Antibody Fv substitutions against a Bradyrhizobium DUF6894 protein

The target was a DUF6894 domain-containing protein from Bradyrhizobium, or possibly one domain of it, with this sequence: MVRYFFDIRDDTGLYADEEGLEFQTQREAEIEATQTLSGLARDLAAHEDRTDVAIEVRTDAGRVFQAALIFEPPTTKE

Its binding site combined strands and loops rich in acidic residues with a neighbouring helical surface.

The binder was an antibody Fv that started from these variable domains: VH: QVQLVQSGAEVKKPGASVKVSCKASGYTFTSSDLHWVRQAPGQGLEWMGRIDPENGDTKYAPRLQDRVTMTRDTSTSTVYMELSSLRSEDTAVYYCARLSRPVLPSSDAMDYWGQGTTVTVSS VL: DVVMTQSPLSLPVTLGQPASISCKSSQSFYREYYLSAFNWFQQRPGQSPRRLIYKGSTRDSGVPDRFSGSGSGTDFTLKISRVEAEDVGVYYCMQQLQAPLTFGQGTRLEIK

Backbone model:
């Protein structure tokens, strides 16, 4: 069992998961990150601000992977 | 547990630079961004920027981006904020902070603030 | 930038009486993800800021239950049911919707 932490990243900062969840394999953690991101995506649907959001996953040994929702704006000028 | 300890007060002349440190302890240093917020005497709070302590990436407030630099040293769990070309209006208390945003039930809901560092810019 | 507008900016209150502070945002905190970006802070004289309320209405650990937050969308309210002497200070709303992070102008609460 390895404890995985699911931190939330957006353009305002990185927000730590202090609790974490234990899994036997990294694939189980990947599934959890995907499900977490899907839940956040429901909140982001039809939003006025188009915000990229990532789940940055780490263990005690450091960051292992991330899953992200990326929204490209309709206008290419900044 | 979680502590953010800042360097001591500074007195500077206009045109100089100041570098304030913030040493973090009690949590995994690379798991959260650290933010800098300042407050001029009798004034409100102004966000200056943030740093990702793992890779050093920064985001600065547009009003300050030409004068502010944030860096970190992972071996000492310390972030630094340097403000150059100081003016009298930069006289303020400078805070470092770990800001939470509990999006998920398992997210940390606690904010932590340093004790503040007074920077006085006098002619 | 997201503009956070507080009212009143000065709030003299008699001990034991209620107090109410409004914060209006130029951007909506619609749905759970965005609501988590709204915060109320207290700064007592000579101290660092302290968060009181997050997610619009959730009290932080150790915050007395005389403090309550309400609101949604663009309009938020902080209430103190019975003001005590220790409540003197400046109160700020703050947004984490987008960088740069911004605070309201502050509401200075005093005992009259």
């Amino acid at each position: 069992m390895v404890r995985y932490f699911f931190d939330i990243r957006d353009d305002t900062g990185l927000y730590a998961d202090e609790e974490g969840l234990e899994f036997q394999t990294q694939r189980e953690a990947e599934i959890e990150a995907t499900q977490t991101l899907s839940g956040l995506a429901r909140d982001l649907a039809a939003h006025e601000d188009r915000t990229d959001v990532a789940i940055e996953v780490r263990t005690d040994a450091g960051r292992v992977f991330q899953a992200a929702l990326i929204f490209e704006p309709p206008t290419t000028k900044e | 547990q979680v502590q953010l300890v800042q360097s001591g007060a500074e007195v500077k002349k206009p045109g100089a630079s100041v570098k304030v440190s913030c040493k973090a302890s009690g949590y995994t240093f690379t798991s959260s961004d650290l933010h800098w917020v300042r407050q001029a005497p009798g004034q409100g709070l102004e966000w200056m920027g943030r740093i990702d302590p793992e890779n050093g990436d920064t985001k600065y407030a547009p009003r300050l981006q030409d004068r502010v630099t944030m860096t970190r040293d992972t071996s000492t769990s310390t972030v630094y904020m340097e403000l150059s070309s100081l003016r009298s209006e930069d006289t303020a208390v400078y805070y470092c902070a770990r800001l939470s945003r509990p999006v998920l039930p398992s997210s940390d809901a606690m904010d932590y603030w340093g004790q503040g560092t007074t920077v006085t810019v006098s002619s | 930038d997201v503009v956070m507008t507080q009212s009143p900016l000065s709030l003299p209150v008699t001990l034991g009486q209620p107090a109410s502070i409004s914060c209006k945002s130029s951007q909506s905190f619609y749905r759970e993800y965005y609501l988590s970006a709204f915060n109320w802070f207290q700064q007592r004289p000579g101290q660092s800021p302290r968060r009181l309320i997050y997610k619009g209405s959730t009290r932080d650990s150790g915050v007395p239950d005389r403090f309550s937050g309400s609101g949604s969308g663009t309009d938020f309210t902080l209430k103190i049911s019975r003001v005590e002497a220790e409540d003197v200070g400046v109160y700020y709303c703050m947004q984490q919707l987008q960088a740069p992070l911004t605070f309201g102008q502050g509401t200075r609460l005093e005992i009259k």

Residues are numbered sequentially along each chain, not by an antibody scheme, and heavy-chain and light-chain always denote the binder. All structures and binding effects described here were predicted by computation, and none was measured in a laboratory. Each candidate was made from and compared with the reference, the best design up to that point.

1. Heavy-chain S100Y/S106L with light-chain Q98N gave a predicted loss. Heavy-chain S106 had hydrogen-bonded to target D17 and rested against E19, while the other replaced residues only grazed the target. Leucine cannot make that side-chain bond, a possible cost, but the complex could not be modelled reliably and no single substitution could be blamed.

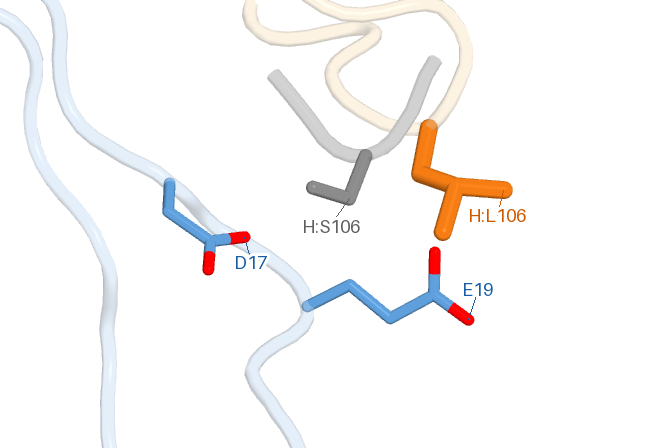
Heavy-chain S106L is shown with target D17 and E19, with the old side chain gray, the new one orange and target residues blue. Throughout, dashed lines are the polar contacts of just the one model drawn; some don't hold up in repeat predictions, and the text doesn't count them.

2. Light-chain E32Y/Q98V left predicted binding about unchanged. Before and after, light-chain position 32 only brushed target D43, and position 98 stayed at the fringe near target T12. Neither side chain appeared to contribute much, and although some heavy-chain contacts shifted, the starting design remained the reference.

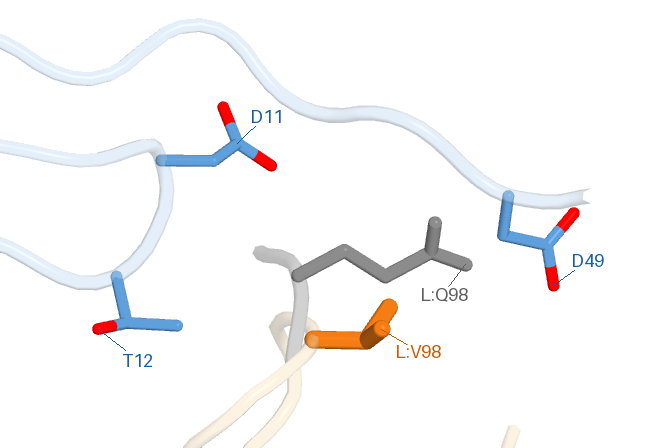
Light-chain Q98V is shown with target D11, T12 and D49.

3. A predicted loss followed heavy-chain S31A/S100N with light-chain L101Y. Heavy-chain S31 had lain against target R58, heavy-chain S100 had grazed target Y15, and light-chain L101 had contacted target T12. With no dependable model of the new complex, the cause stayed unclear.

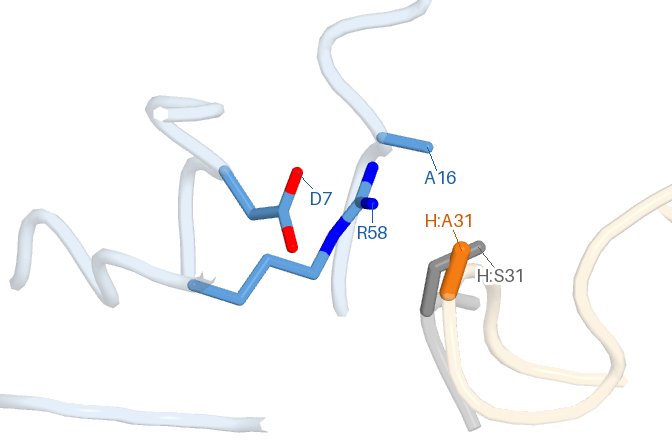
Heavy-chain S31A is overlaid on the reference pose beside target D7, A16 and R58.

4. Heavy-chain R101S alone produced a predicted loss. The arginine had formed a salt bridge with target D10 and packed against Y15. Serine has neither its charge nor its reach, which probably explained the result, although the variant could not be placed on the target with confidence.

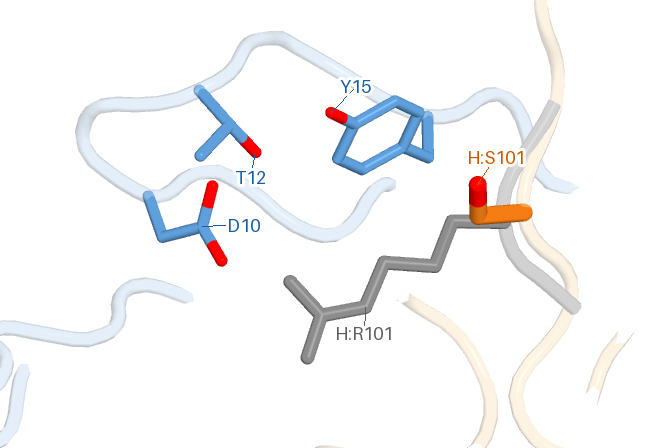
Heavy-chain R101S is overlaid on the reference pose beside target D10, T12 and Y15.

5. Light-chain Y34Q brought a predicted gain and was carried forward. In CDR-L1, the tyrosine had packed against target helix residues L44 and H47, whereas glutamine hydrogen-bonded to the backbone of target D43. Heavy-chain S32 and D33 also gained bonds to the backbone of target L14, while some salt bridges to target R9 and R63 disappeared. The benefit may therefore have involved a wider resettling of the interface.

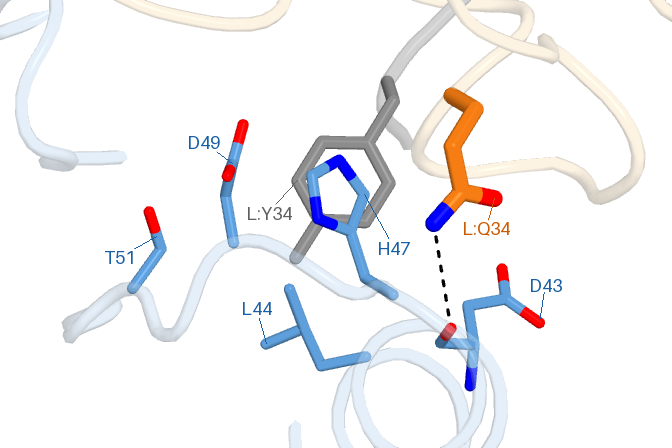
Light-chain Y34Q is shown with target D43, L44, H47, D49 and T51.

6. Heavy-chain D108T gave a predicted gain and entered the reference. The CDR-H3 aspartate had made only glancing contact with target E18 and E19. Threonine hydrogen-bonded to E19 through both backbone and side chain, and heavy-chain M110 and Y112 gained bonds to E18. Removing a negative charge probably let the loop settle against this acidic patch.

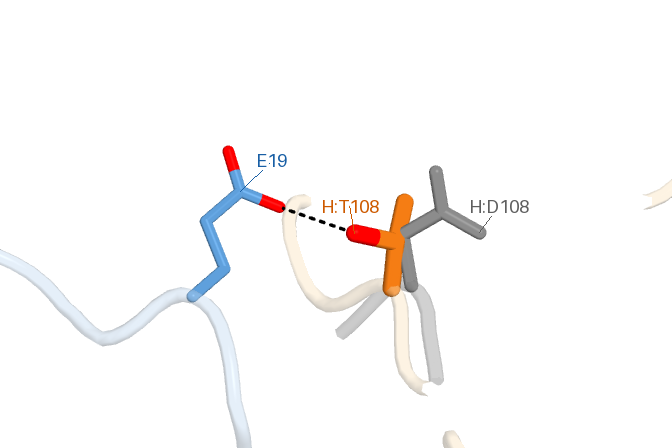
Heavy-chain D108T is shown with target E19.

7. Heavy-chain S32F with light-chain E32V resulted in a predicted loss. Phenylalanine kept the serine's contact with target A16 but lost its hydrogen bond to the L14 backbone, and the backbone pairing between heavy-chain D33 and target L14 went too. The light-chain valine preserved a backbone bond to target D43, making the heavy-chain substitution the likelier, though unproven, cause.

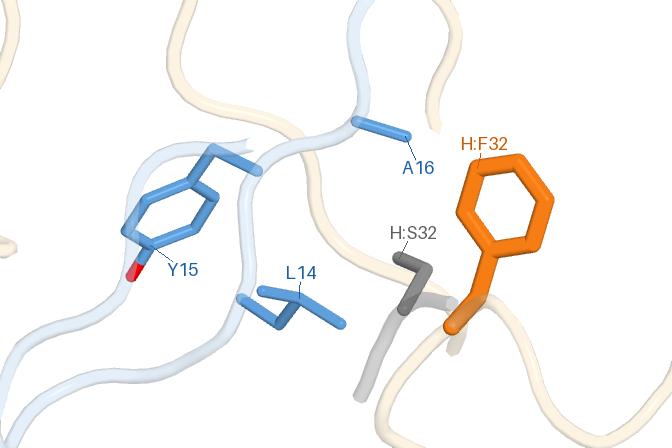
Heavy-chain S32F is shown with target L14, Y15 and A16.

8. Light-chain Q34Y, a return to the starting residue, led to a predicted loss. Tyrosine packed against target L44 and H47 but gave up the glutamine's bond to the backbone of target D43. In agreement with candidate 5, that polar contact seemed worth more than the ring's packing in this version of the loop.

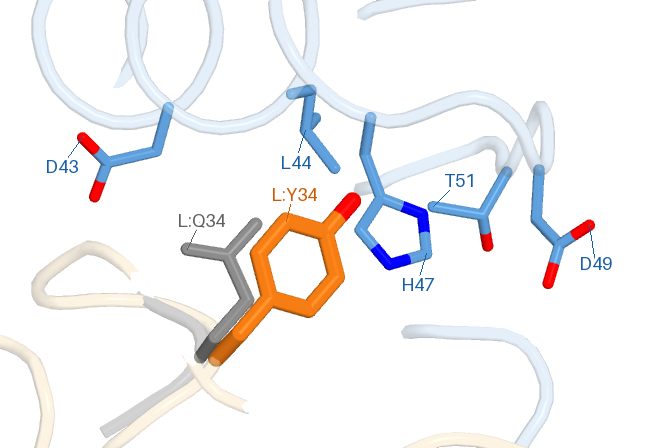
Light-chain Q34Y is shown with target D43, L44, H47, D49 and T51.

9. Light-chain Y30D/Q34Y yielded a predicted gain, and both substitutions were kept. Light-chain D30 exchanged packing against target A46 and H47 for a hydrogen bond to H47. Light-chain Y34 now lay against target D43, H47 and D49 and hydrogen-bonded to D49, while light-chain R31 gained a salt bridge to D43. Only Y30D separated this candidate from candidate 8, so it accounted for the difference, perhaps by letting CDR-L1 sit where the tyrosine had a polar partner.

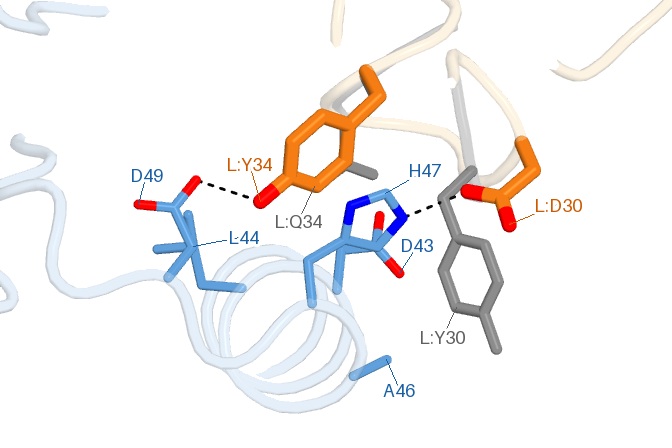
Light-chain Y30D/Q34Y is shown with target D43, L44, A46, H47 and D49.

10. Heavy-chain S32R with light-chain D30E/E32S caused a large predicted loss. The arginine formed a salt bridge with target E18, but it approached the like-charged target R58 and lost the serine's bond to the L14 backbone. The substituted light-chain positions also lost their hydrogen bonds to target H47 and D43. A new ion pair apparently could not offset disruption on both chains.

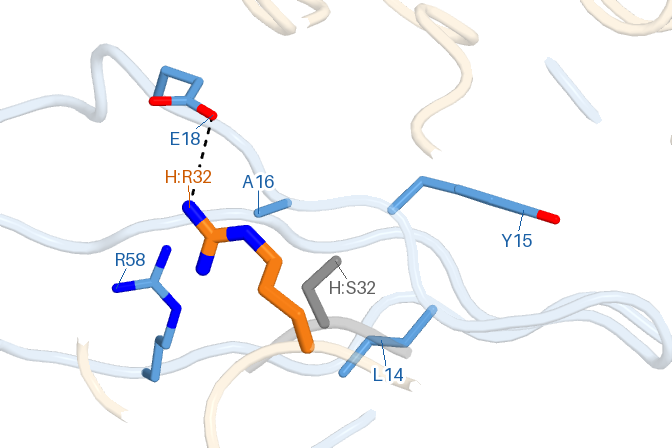
Heavy-chain S32R is shown with target L14, Y15, A16, E18 and R58.

11. For heavy-chain R50F, the outcome was a large predicted loss. Phenylalanine preserved this CDR-H2 position's packing against target T12 and G13, but not its hydrogen bond to the D11 backbone. Heavy-chain K59 picked up a bond to that backbone, yet contacts with target Y15, E18 and H47 were lost elsewhere. The arginine may have helped orient the whole Fv.

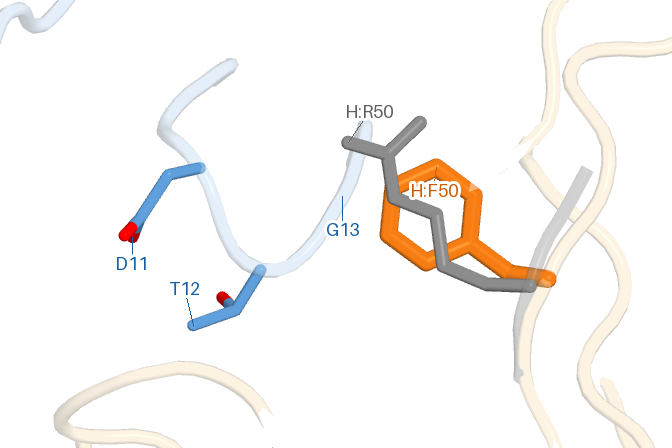
Heavy-chain R50F is shown with target D11, T12 and G13.

12. Heavy-chain T28Q/S31V/S100G produced a predicted gain and became the reference. Heavy-chain V31 retained contact with target R58 and added A16, a suitable partner for a small hydrophobic side chain. Heavy-chain Q28 had no lasting target contact, and G100, like the serine before it, only skimmed target Y15. Light-chain Q27 also gained a bond to target H47. The valine offered the simplest explanation but was not tested alone.

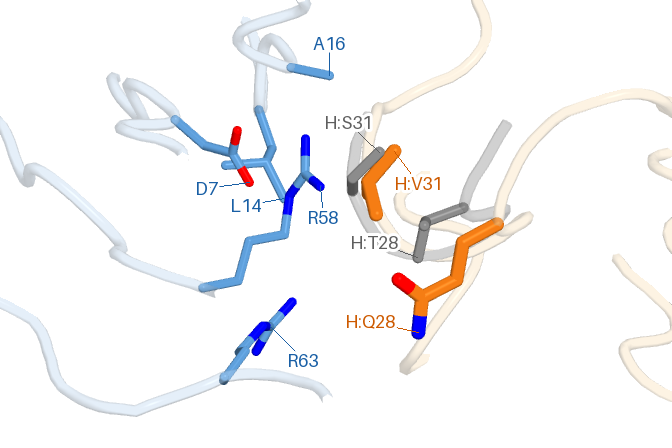
Heavy-chain T28Q/S31V is shown with target D7, L14, A16, R58 and R63.

13. Light-chain R31S gave a predicted loss. Serine still touched target D43 but lacked the arginine's salt bridge to it and its packing against target A46. A long, positively charged side chain thus seemed to suit this part of the helix.

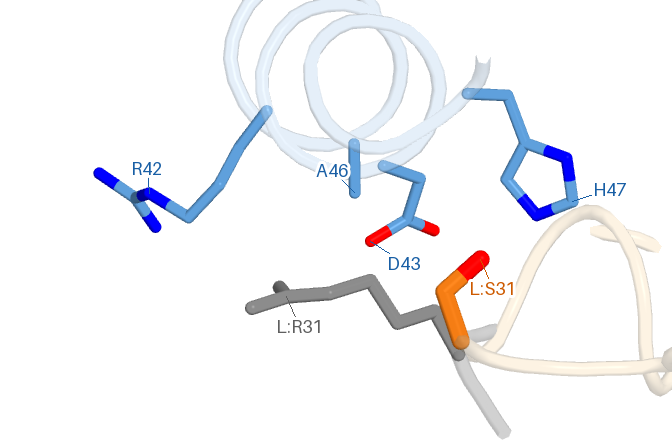
Light-chain R31S is shown with target R42, D43, A46 and H47.

14. Heavy-chain L104Y with light-chain R31S/Y33R showed a large predicted loss. Light-chain Y33 had linked strand and helix, hydrogen-bonding to target D10 and D43 and packing against L40, D43 and L44. Arginine kept only the L40 contact. Light-chain S31 made a hydrogen bond to target D43 in place of the salt bridge, and heavy-chain Y104 reached target F6. The loss exceeded that of R31S alone, plausibly because the light-chain tyrosine was gone.

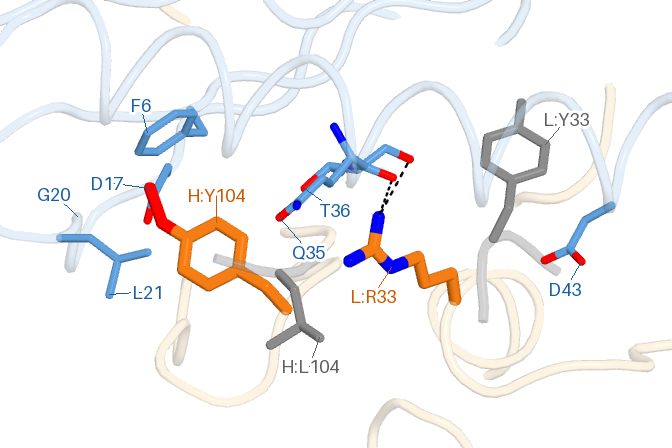
Light-chain Y33R and heavy-chain L104Y are shown, with the reference overlaid on the new pose, near target F6, D17, T36 and D43.

15. With heavy-chain D33T/R101S and light-chain Y34R, the predicted loss was large. Threonine preserved the aspartate's contacts with target G13 and L14. Heavy-chain S101, however, lost target D10 and I8, and light-chain R34 lost target H47 and D49 and scarcely reached D43. These latter substitutions looked the more damaging, consistent with the result for R101S in candidate 4.

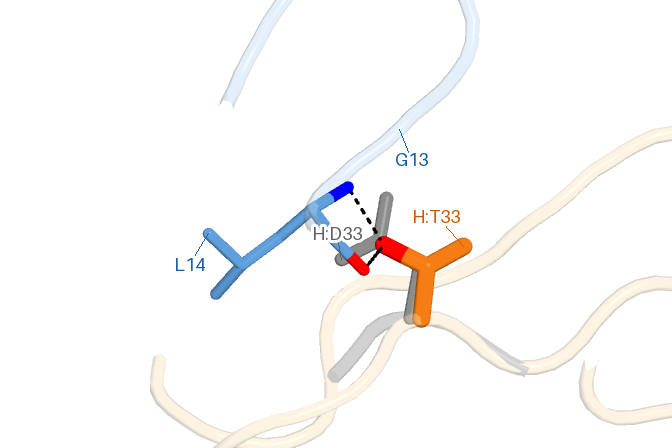
Heavy-chain D33T is shown with target G13 and L14.

16. Heavy-chain Y112S with light-chain Y34R came out as a predicted loss. Serine gave up both the hydrogen bond and the packing at target E18. The arginine kept contact with target H47 and formed a salt bridge with D49, but light-chain Q27 and D30 lost their bonds to H47, and light-chain R31 lost its bridge to target D43. Either substitution could have been responsible.

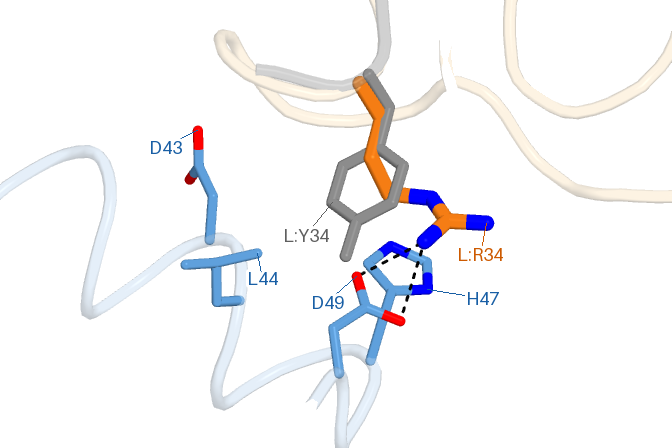
Light-chain Y34R is shown with target D43, L44, H47 and D49.

17. Heavy-chain D33K/Y112N with light-chain R31Y led to a large predicted loss. The replaced residues had held target L14, E18 and D43, respectively, so strand, loop and helix contacts were all put at risk together. No trustworthy arrangement of the complex emerged to show which mattered most.

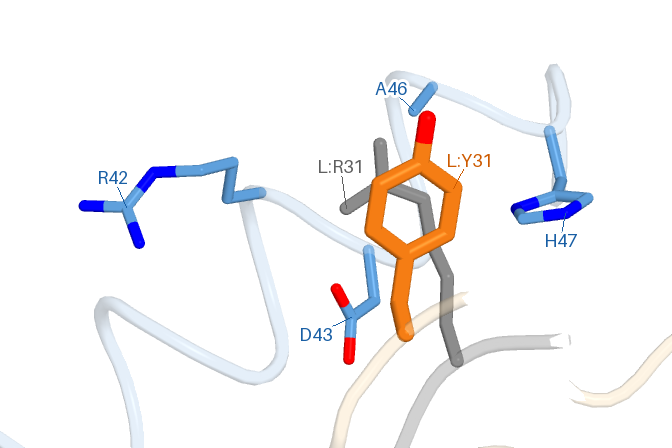
Light-chain R31Y is shown with target R42, D43, A46 and H47.

18. Heavy-chain R101Y/S107G resulted in a large predicted loss. Tyrosine still packed against target I8 and Y15 but offered D10 a hydrogen bond in place of a salt bridge. Glycine lost the backbone bond to target E19, and light-chain bonds to target D43, H47 and D49 disappeared. As with serine at heavy-chain position 101, the missing charge probably mattered, though glycine may also have loosened the loop.

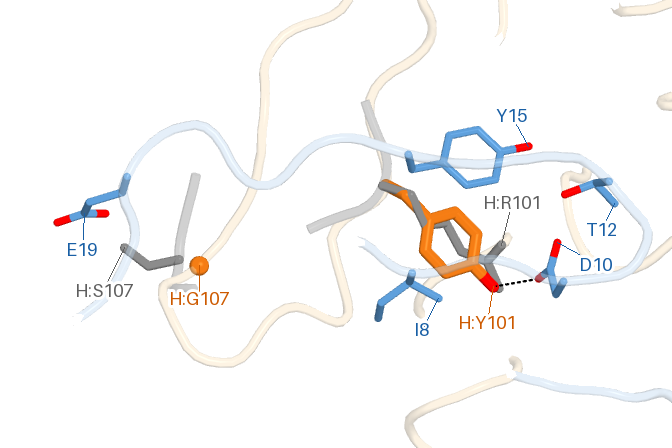
Heavy-chain R101Y/S107G is shown with target I8, D10, T12, Y15 and E19.

The best design overall was candidate 12, a large predicted gain over the start, with a confidently modelled interface. It carried heavy-chain T28Q/S31V/S100G/D108T and light-chain Y30D, with light-chain position 34 back at tyrosine.

Its sequence was: VH: QVQLVQSGAEVKKPGASVKVSCKASGYQFTVSDLHWVRQAPGQGLEWMGRIDPENGDTKYAPRLQDRVTMTRDTSTSTVYMELSSLRSEDTAVYYCARLGRPVLPSSTAMDYWGQGTTVTVSS VL: DVVMTQSPLSLPVTLGQPASISCKSSQSFDREYYLSAFNWFQQRPGQSPRRLIYKGSTRDSGVPDRFSGSGSGTDFTLKISRVEAEDVGVYYCMQQLQAPLTFGQGTRLEIK

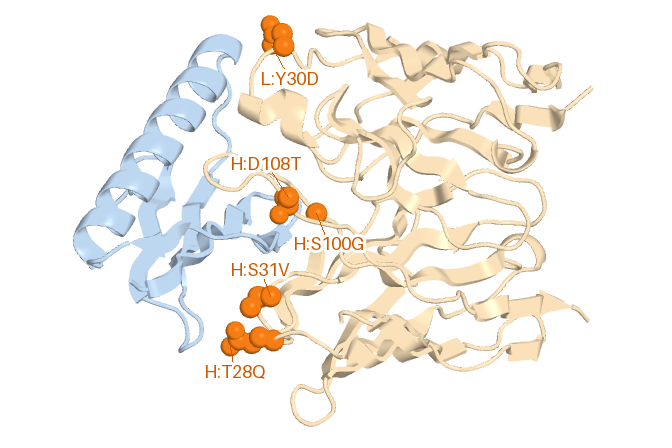
The whole final complex is shown with the target pale blue, the binder pale orange and the side chains that differ from the start as orange spheres.

Along the target's strands and loops, the predictions favored well-placed arginines and hydrogen bonds to exposed backbone. Heavy-chain R101 paired with target D10, and heavy-chain R50 bonded to the backbone of target D11. Small polar residues at heavy-chain positions 32 and 33 held the backbone of target L14, beside a compact hydrophobic residue at heavy-chain position 31. Facing target E18 and E19, the preferred arrangement was neutral, polar heavy-chain T108, with heavy-chain R98 and Y112 engaging E18.

At the target helix, the predictions favored light-chain D30 for hydrogen bonding to target H47, light-chain R31 for charge pairing with target D43, and light-chain Y33 for packing against target L40 and L44 while reaching D10. The choice at light-chain position 34 depended on the rest of the loop: glutamine did better alongside light-chain Y30, while tyrosine worked well alongside D30.

The predictions argued against an acidic residue at heavy-chain position 108 and against replacing heavy-chain R50, heavy-chain R101 or light-chain R31. Less directly, since they appeared only in combinations, bulky residues at heavy-chain position 32, smaller ones at heavy-chain position 112 and arginine at light-chain position 33 or 34 were also disfavored. Adding a salt bridge brought no predicted gain when established hydrogen bonds were lost across the surrounding interface.